Designing a nanobody against BamE

A glutamine on one helix of BamE, an outer membrane protein assembly factor, here from Clostridia, offers a binder both a surface to rest against and an amide for hydrogen bonds. Charged and hydrophobic side chains surround it. Every structure and every verdict on binding below comes from computation, not measurement.

The target sequence, possibly a single domain, is: MKEFVWKHKKLTVIGFAILFFFSRNIIIHTFSTEKWEKYPENRVDMVDDLLEKNELLGMTKQEVFLLLGQPTENAYFKTENNMVYYLGPERGLIRIDSEWLVLEIQENRVSKVDICRD

The starting nanobody is: EVQLVESGGGLVQPGGSLRLSCAASGRTSSIRSMAWFRQAPGQEREFVAGILWKTGASLYADSVRGRFTNSRDNSKNTLYLQMNSLRAEDTAVYYCAAVESGDYDDVYDVDSWDYWGQGTLVTVSS

Computed backbone of the complex, before any changes:
Amino acid sequence: MKEFVWKHKKLTVIGFAILFFFSRNIIIHTFSTEKWEKYPENRVDMVDDLLEKNELLGMTKQEVFLLLGQPTENAYFKTENNMVYYLGPERGLIRIDSEWLVLEIQENRVSKVDICRD
Amino acid sequence: EVQLVESGGGLVQPGGSLRLSCAASGRTSSIRSMAWFRQAPGQEREFVAGILWKTGASLYADSVRGRFTNSRDNSKNTLYLQMNSLRAEDTAVYYCAAVESGDYDDVYDVDSWDYWGQGTLVTVSS
Repeated sequence: MKEFVWKHKKLTVIGFAILFFFSRNIIIHTFSTEKWEKYPENRVDMVDDLLEKNELLGMTKQEVFLLLGQPTENAYFKTENNMVYYLGPERGLIRIDSEWLVLEIQENRVSKVDICRD
Repeated sequence: EVQLVESGGGLVQPGGSLRLSCAASGRTSSIRSMAWFRQAPGQEREFVAGILWKTGASLYADSVRGRFTNSRDNSKNTLYLQMNSLRAEDTAVYYCAAVESGDYDDVYDVDSWDYWGQGTLVTVSS
């Protein structure tokens, strides 16, 4: 009787811990415009979700602006014909460089999507 | 041709809430984005909030972030603005805007938007 009750309590606690871990992981890696604007250093954690859920190729500059907000000021990769977003420190064990989302623009449309390291 | 009609404006006390609607009609399938602008007396129209129509992603002016929420109902071609925690400085005529295509680098610029409604007055006063 007591061991059955204890097993059910232990399994319940383990179940909540697993659920909490997966819920936290989903939140961290799920893209939203709000999180993207609020946490520019953490964009590396959500950029894959952004690219998976949103077809950036063919978007107008205004559509990109509404989705991602203001492009990064004074960005290393900025040219006359692109939009550049800082993503944060590079992913991996040794984080010396930064990652950047670089959107090439042709005829007011995104023509190429790259993730670059400086 | 796209026609936009705003509704839901009115008089509300500070701290109160109001929900604006903008119904789009005509060639609505060509709309890429919509926005709310507002104009207080003696001021230029200013951007309040914009929405990417196909995803519902929204961008907000700093002055309204956290208080105002865009949403859309694709089946009714209607843009909504839920305005909470209203302040006296939110008093303005609120305009709905839409865009089909073109060069729209600056979402804050009124010239970047193709179609406009006639506006709905929001007054926040005790």

Numbering runs sequentially along each chain, without an antibody scheme. The glutamine is the target's Gln62, initially covered by the binder's Val107 and Trp113. Substituted residues always belong to the binder, and their partners to the target. Each step is compared with the working design, the best so far.

We begin with isoleucine in place of Leu59, a CDR2 residue lying against Phe65 and Leu66, and glycine in place of Ser112, which grazes Gln62 from CDR3. The pair is predicted to improve binding and is kept. Ile59 touches Leu66, while the Gly112 backbone hydrogen-bonds to Gln62, as the binder's Asp103 backbone now does to Asn108. Glycine may let the loop settle closer, though neither substitution is tested alone.

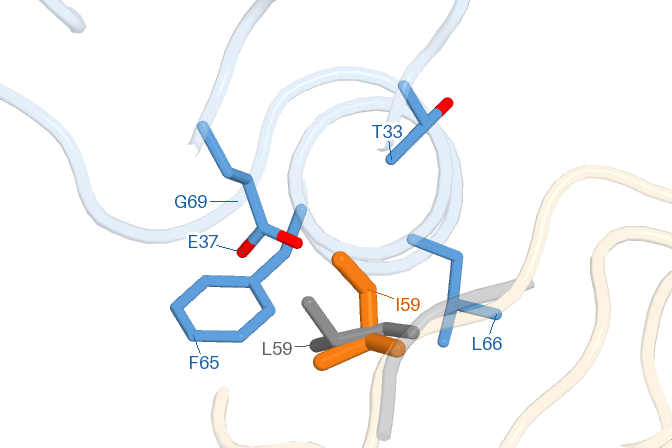
Isoleucine in place of Leu59 near Phe65 and Leu66, with the old side chain gray, the new orange and the target blue. The close-ups each come from a single predicted structure, whose polar contacts are dashed; the discussion ignores those that don't recur across predictions.

Next comes glutamate in place of Asp103, the CDR3 residue bonded to Asn108. Predicted affinity is essentially unchanged, so aspartate stays. Glu103 only skims Asn108, suggesting that this backbone bond matters little.

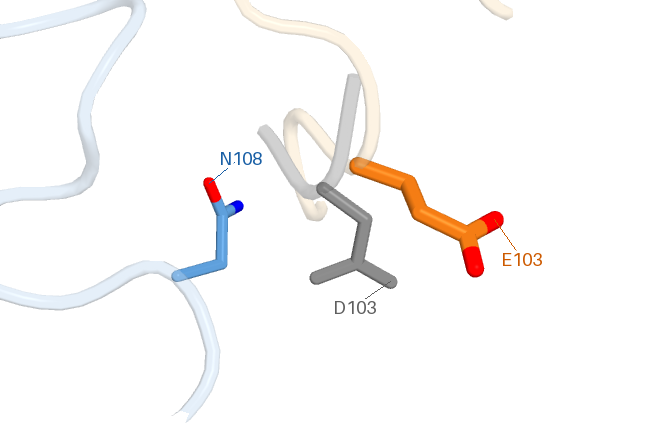
Glutamate in place of Asp103, with the target's Asn108.

The third step puts asparagine in place of Leu52, which rests on Glu63 and Leu67 from CDR2. In CDR3 it puts aspartate in place of Ser101 and methionine in place of Tyr104, which respectively brush Thr60 and Arg109, and Gln62 and Asn108. Predicted affinity is higher, and all three carry forward. Asn52 hydrogen-bonds to the Glu63 backbone, Asp101 bonds to Asn108 and forms a salt bridge with Arg109, and Met104 lies against Lys61, Phe65 and Pro71. The binder's Ser33 and Gly102 gain bonds to Gln62, and its Arg32 to Gly58, although its Arg65 loses a salt bridge to Glu37. The closer polar matching probably helps, but the credit is shared.

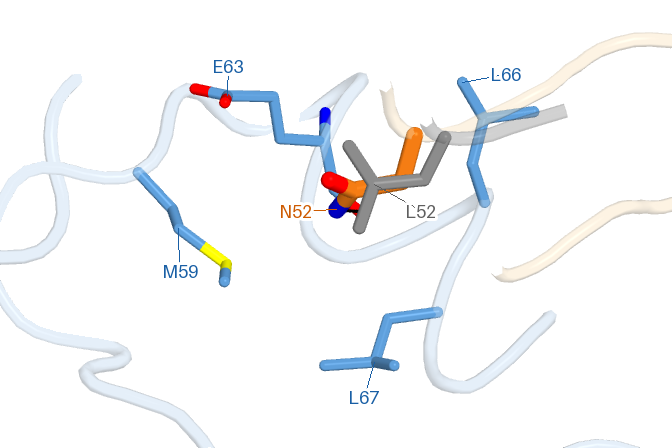
Asparagine in place of Leu52, near Glu63 and Leu67.

Now consider alanine in place of Val99, a CDR3 residue in marginal contact with Gln62. This is predicted to improve binding and joins the working design. Alanine's own contact is just as faint, but the binder's Ser33 settles against Gln62, Met104 reaches Met83, and the Asp101 backbone bonds to Asn108. The smaller side chain probably gives its neighbours room.

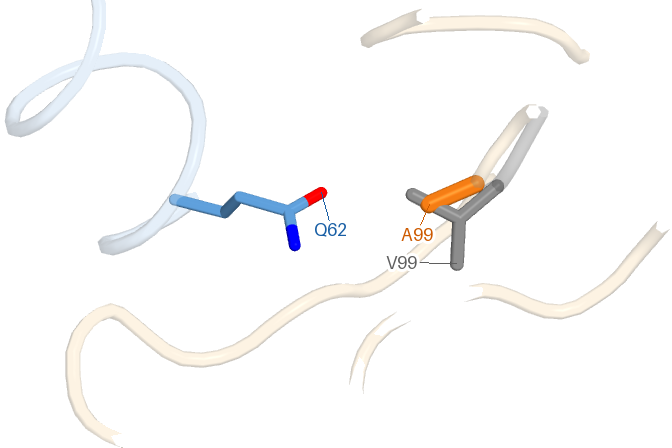
Alanine in place of Val99, beside Gln62.

The following step combines glutamine in place of Ser33, the CDR1 partner of Gln62, aspartate in place of Thr55, which touches Leu67, and phenylalanine in place of Ile59, now against Phe65 and Leu66. Predicted affinity is far lower. The nanobody docks differently, and none of the three holds a stable contact. Added bulk, or charge beside a leucine, could be responsible.

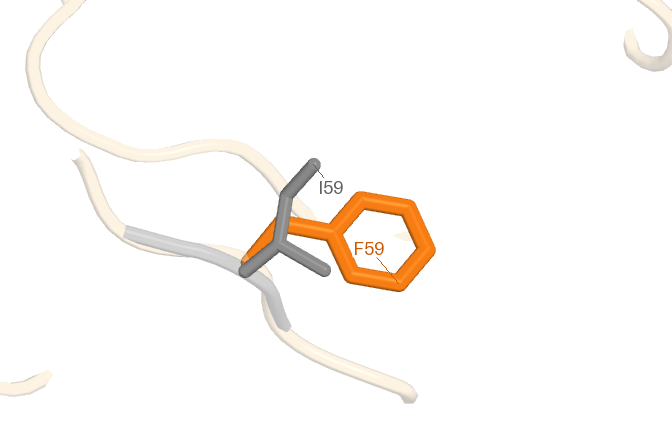
Phenylalanine in place of Ile59, with the old binder overlaid on the new pose and no target residue near enough to draw.

Arg32 in CDR1 forms a salt bridge with Glu63 and bonds to the Gly58 backbone. We try methionine in place of Arg32, aspartate in place of Asn52, also a Glu63 partner, and leucine in place of Asp101, which holds Asn108 and Arg109. The set is predicted to impair binding severely. The pose changes and all three positions disengage, plausibly because two salt bridges vanish while a negative charge arrives near Glu63.

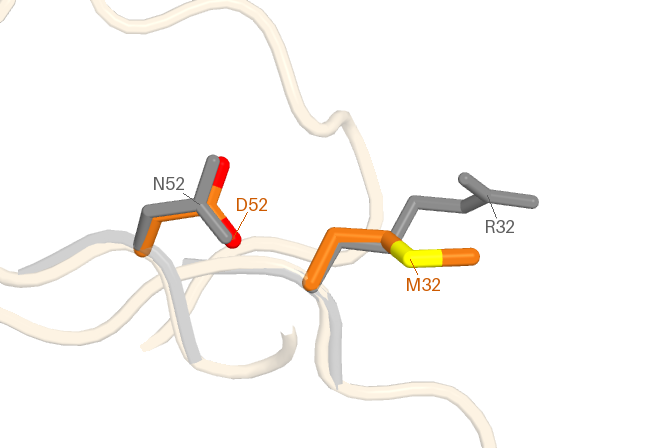
Methionine in place of Arg32 and aspartate in place of Asn52, with the old binder overlaid on the new pose and no target residue in range.

Leucine in place of Ser33 alters only the serine that touches and hydrogen-bonds to Gln62. Predicted affinity is much lower, and no reliable docking emerges. Leucine cannot make the bond and is probably too large for the space.

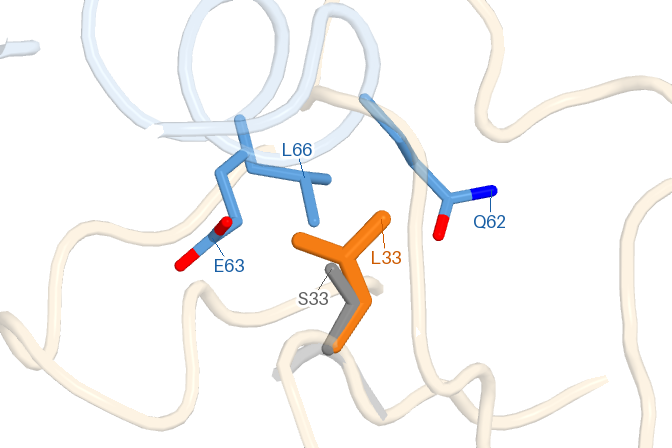
Leucine in place of Ser33, overlaid on the earlier pose near Gln62, Glu63 and Leu66.

Another step uses aspartate in place of Ser33, leucine in place of Asn52 and serine in place of Thr55, the respective partners of Gln62, Glu63 and Leu67. Together they are predicted to impair binding greatly. Asp33 touches Leu66 but sits near the like charge of Glu63, Leu52 rests on Glu63 and Leu67, and Ser55 scarcely reaches Leu67. Repulsion and lost hydrogen bonds, including those to Gln62, probably outweigh new contacts elsewhere.

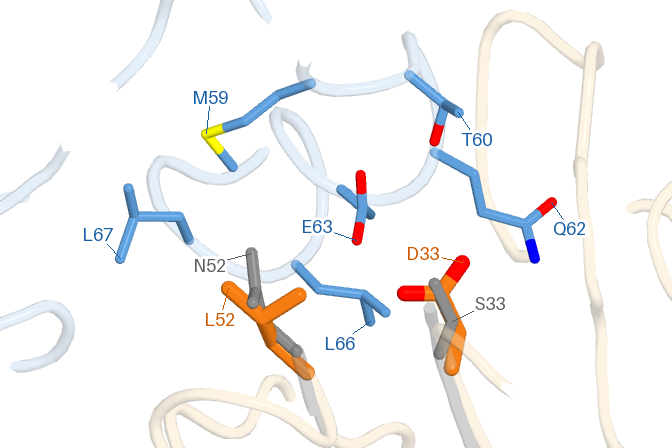
Leucine in place of Asn52 and aspartate in place of Ser33, near Gln62, Glu63, Leu66 and Leu67.

We then take lysine in place of Arg32, the partner of Gly58 and Glu63, and proline in place of Ala57, which touches Leu67. Predicted affinity is sharply lower, and the model cannot place the binder with confidence. Lysine keeps the charge but may miss arginine's bonding geometry, or proline may distort CDR2.

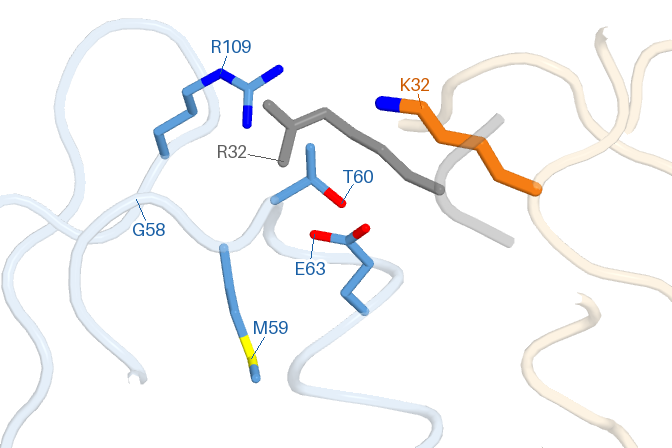
Lysine in place of Arg32, near Gly58, Glu63 and Arg109.

The next combination is leucine in place of Asn52, asparagine in place of Asp101 and tyrosine in place of Met104. The old residues engage, in turn, Glu63, the Asn108 and Arg109 pair, and the patch of Lys61, Phe65, Pro71 and Met83. This is predicted to impair binding. Tyr104 covers the same patch and Asn101 bonds to both partners, but the salt bridge is gone, and Leu52 lacks the bond to the Glu63 backbone. Those polar losses are the likelier cause.

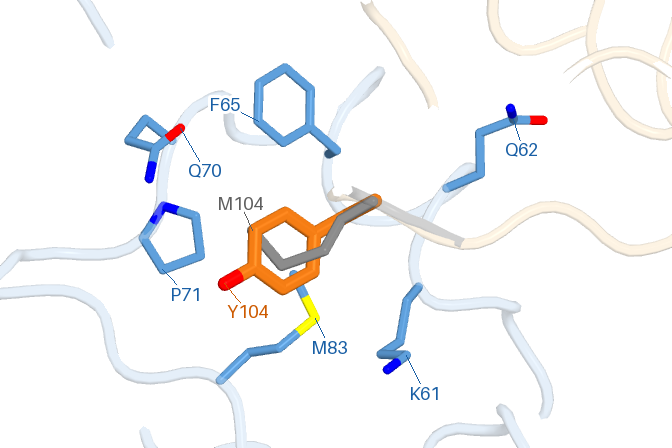
Tyrosine in place of Met104, near Lys61, Phe65, Pro71 and Met83.

Now serine in place of Arg32 and glycine in place of Ser33 change the CDR1 partners of Glu63 and Gln62, alongside asparagine in place of Gly50, which skims Leu66. Predicted affinity is far lower. The binder shifts pose with none of the three firmly engaged, probably for want of the CDR1 side-chain bonds.

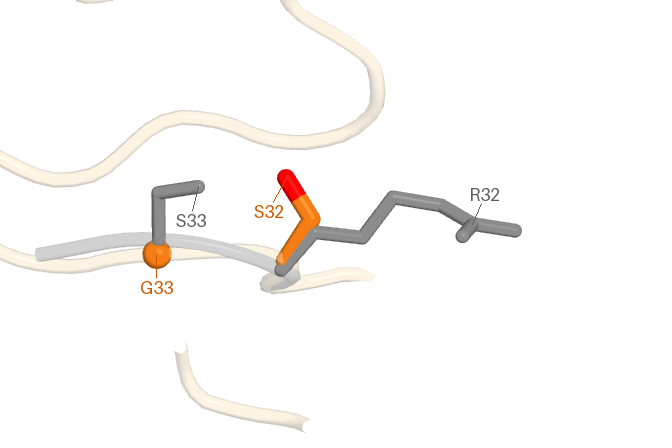
Serine in place of Arg32 and glycine in place of Ser33, with the old binder overlaid on the new pose and no target residue nearby.

Glutamate in place of Asp103 returns, now that the aspartate forms a salt bridge with Lys61. Predicted affinity holds about level, and the working design stands. Glu103 keeps the bridge and touches Asn108, so either acid seems to serve.

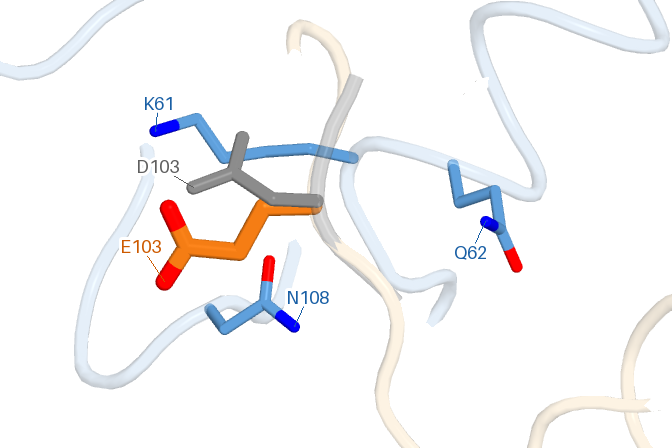
Glutamate in place of Asp103, with Lys61, Gln62 and Asn108.

A further step puts proline in place of Ile51 and glycine in place of Ala99, which graze Leu66 and Gln62 respectively, and asparagine in place of Gly102, whose backbone bonds to Gln62 and Asn108. The trio is predicted to impair binding heavily. The pose changes, leaving all three without lasting contacts. Each could disturb the backbone shape that those bonds require.

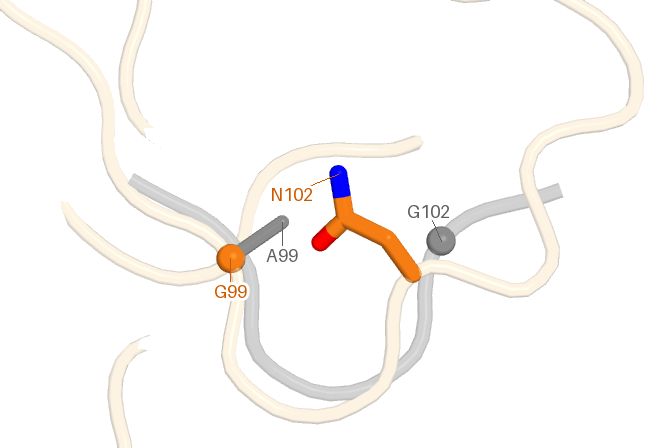
Asparagine in place of Gly102 and glycine in place of Ala99, with the old binder overlaid on the new pose and no target residue in range.

Aspartate in place of Glu100, which brushes Thr60 and Arg109, comes with tryptophan in place of Asp103, the partner of Lys61. Predicted affinity is much lower. Neither newcomer keeps a dependable contact, and the binder's Arg32, Asp101 and Met104 lose interactions too. A bulky ring replacing an acid may unsettle CDR3, though the shorter residue 100 could contribute.

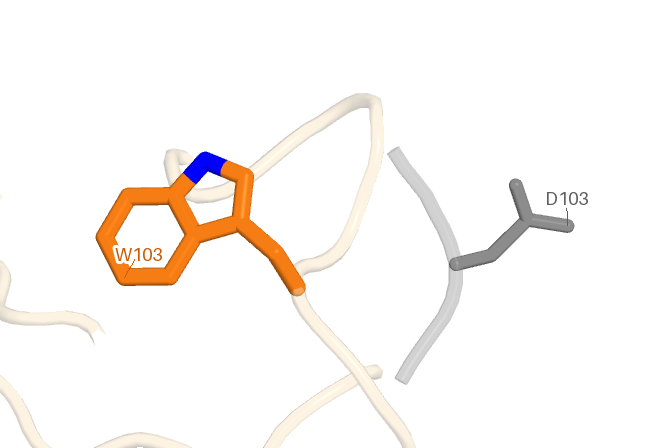
Tryptophan in place of Asp103, with the old binder overlaid on the new pose and no target residue near enough to draw.

Threonine in place of Ser33 and tyrosine in place of Trp113 change two residues that rest against Gln62. They are predicted to impair binding severely, and no trustworthy pose results. Threonine's extra methyl may crowd the site, or tyrosine may cover it less well.

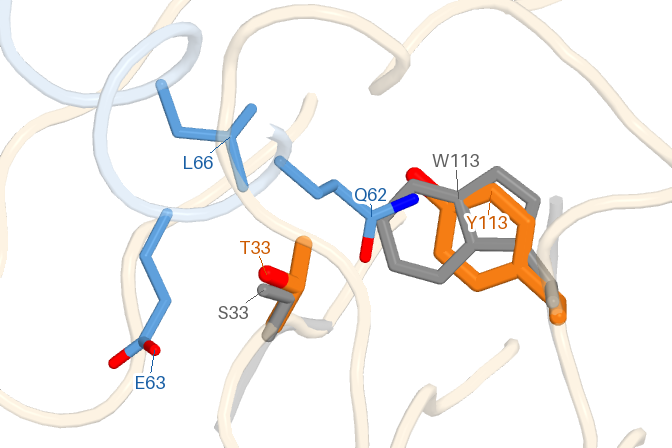
Threonine in place of Ser33 and tyrosine in place of Trp113, overlaid on the earlier pose near Gln62, Glu63 and Leu66.

The best design is therefore the one from the fourth step, carrying Asn52, Ile59, Ala99, Asp101, Met104 and Gly112. Its interface is confidently modelled, and its predicted affinity is far higher than at the start.

Its sequence is: EVQLVESGGGLVQPGGSLRLSCAASGRTSSIRSMAWFRQAPGQEREFVAGINWKTGASIYADSVRGRFTNSRDNSKNTLYLQMNSLRAEDTAVYYCAAAEDGDMDDVYDVDGWDYWGQGTLVTVSS

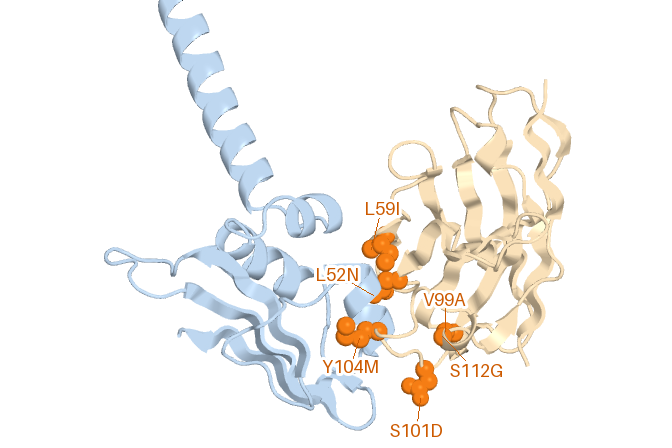
The final complex, with the target pale blue, the binder pale orange and side chains changed from the start as orange spheres.

The predictions favor a close fit around the target's Gln62, with serine at binder position 33, alanine at 99, glycines at 102 and 112, and tryptophan at 113. They favor Arg32 and Asn52 facing Glu63, aspartate at 101 facing Asn108 and Arg109, and either acid at 103 facing Lys61. The hydrophobic surface around Phe65, Leu66 and Leu67 is covered by the binder's Thr55, Ala57, Ile59, Met104, Val107 and Tyr108. They disfavor bulk at 33 and, on the weaker evidence of combined substitutions, acids near Glu63, prolines in CDR2 and the loss of salt bridges.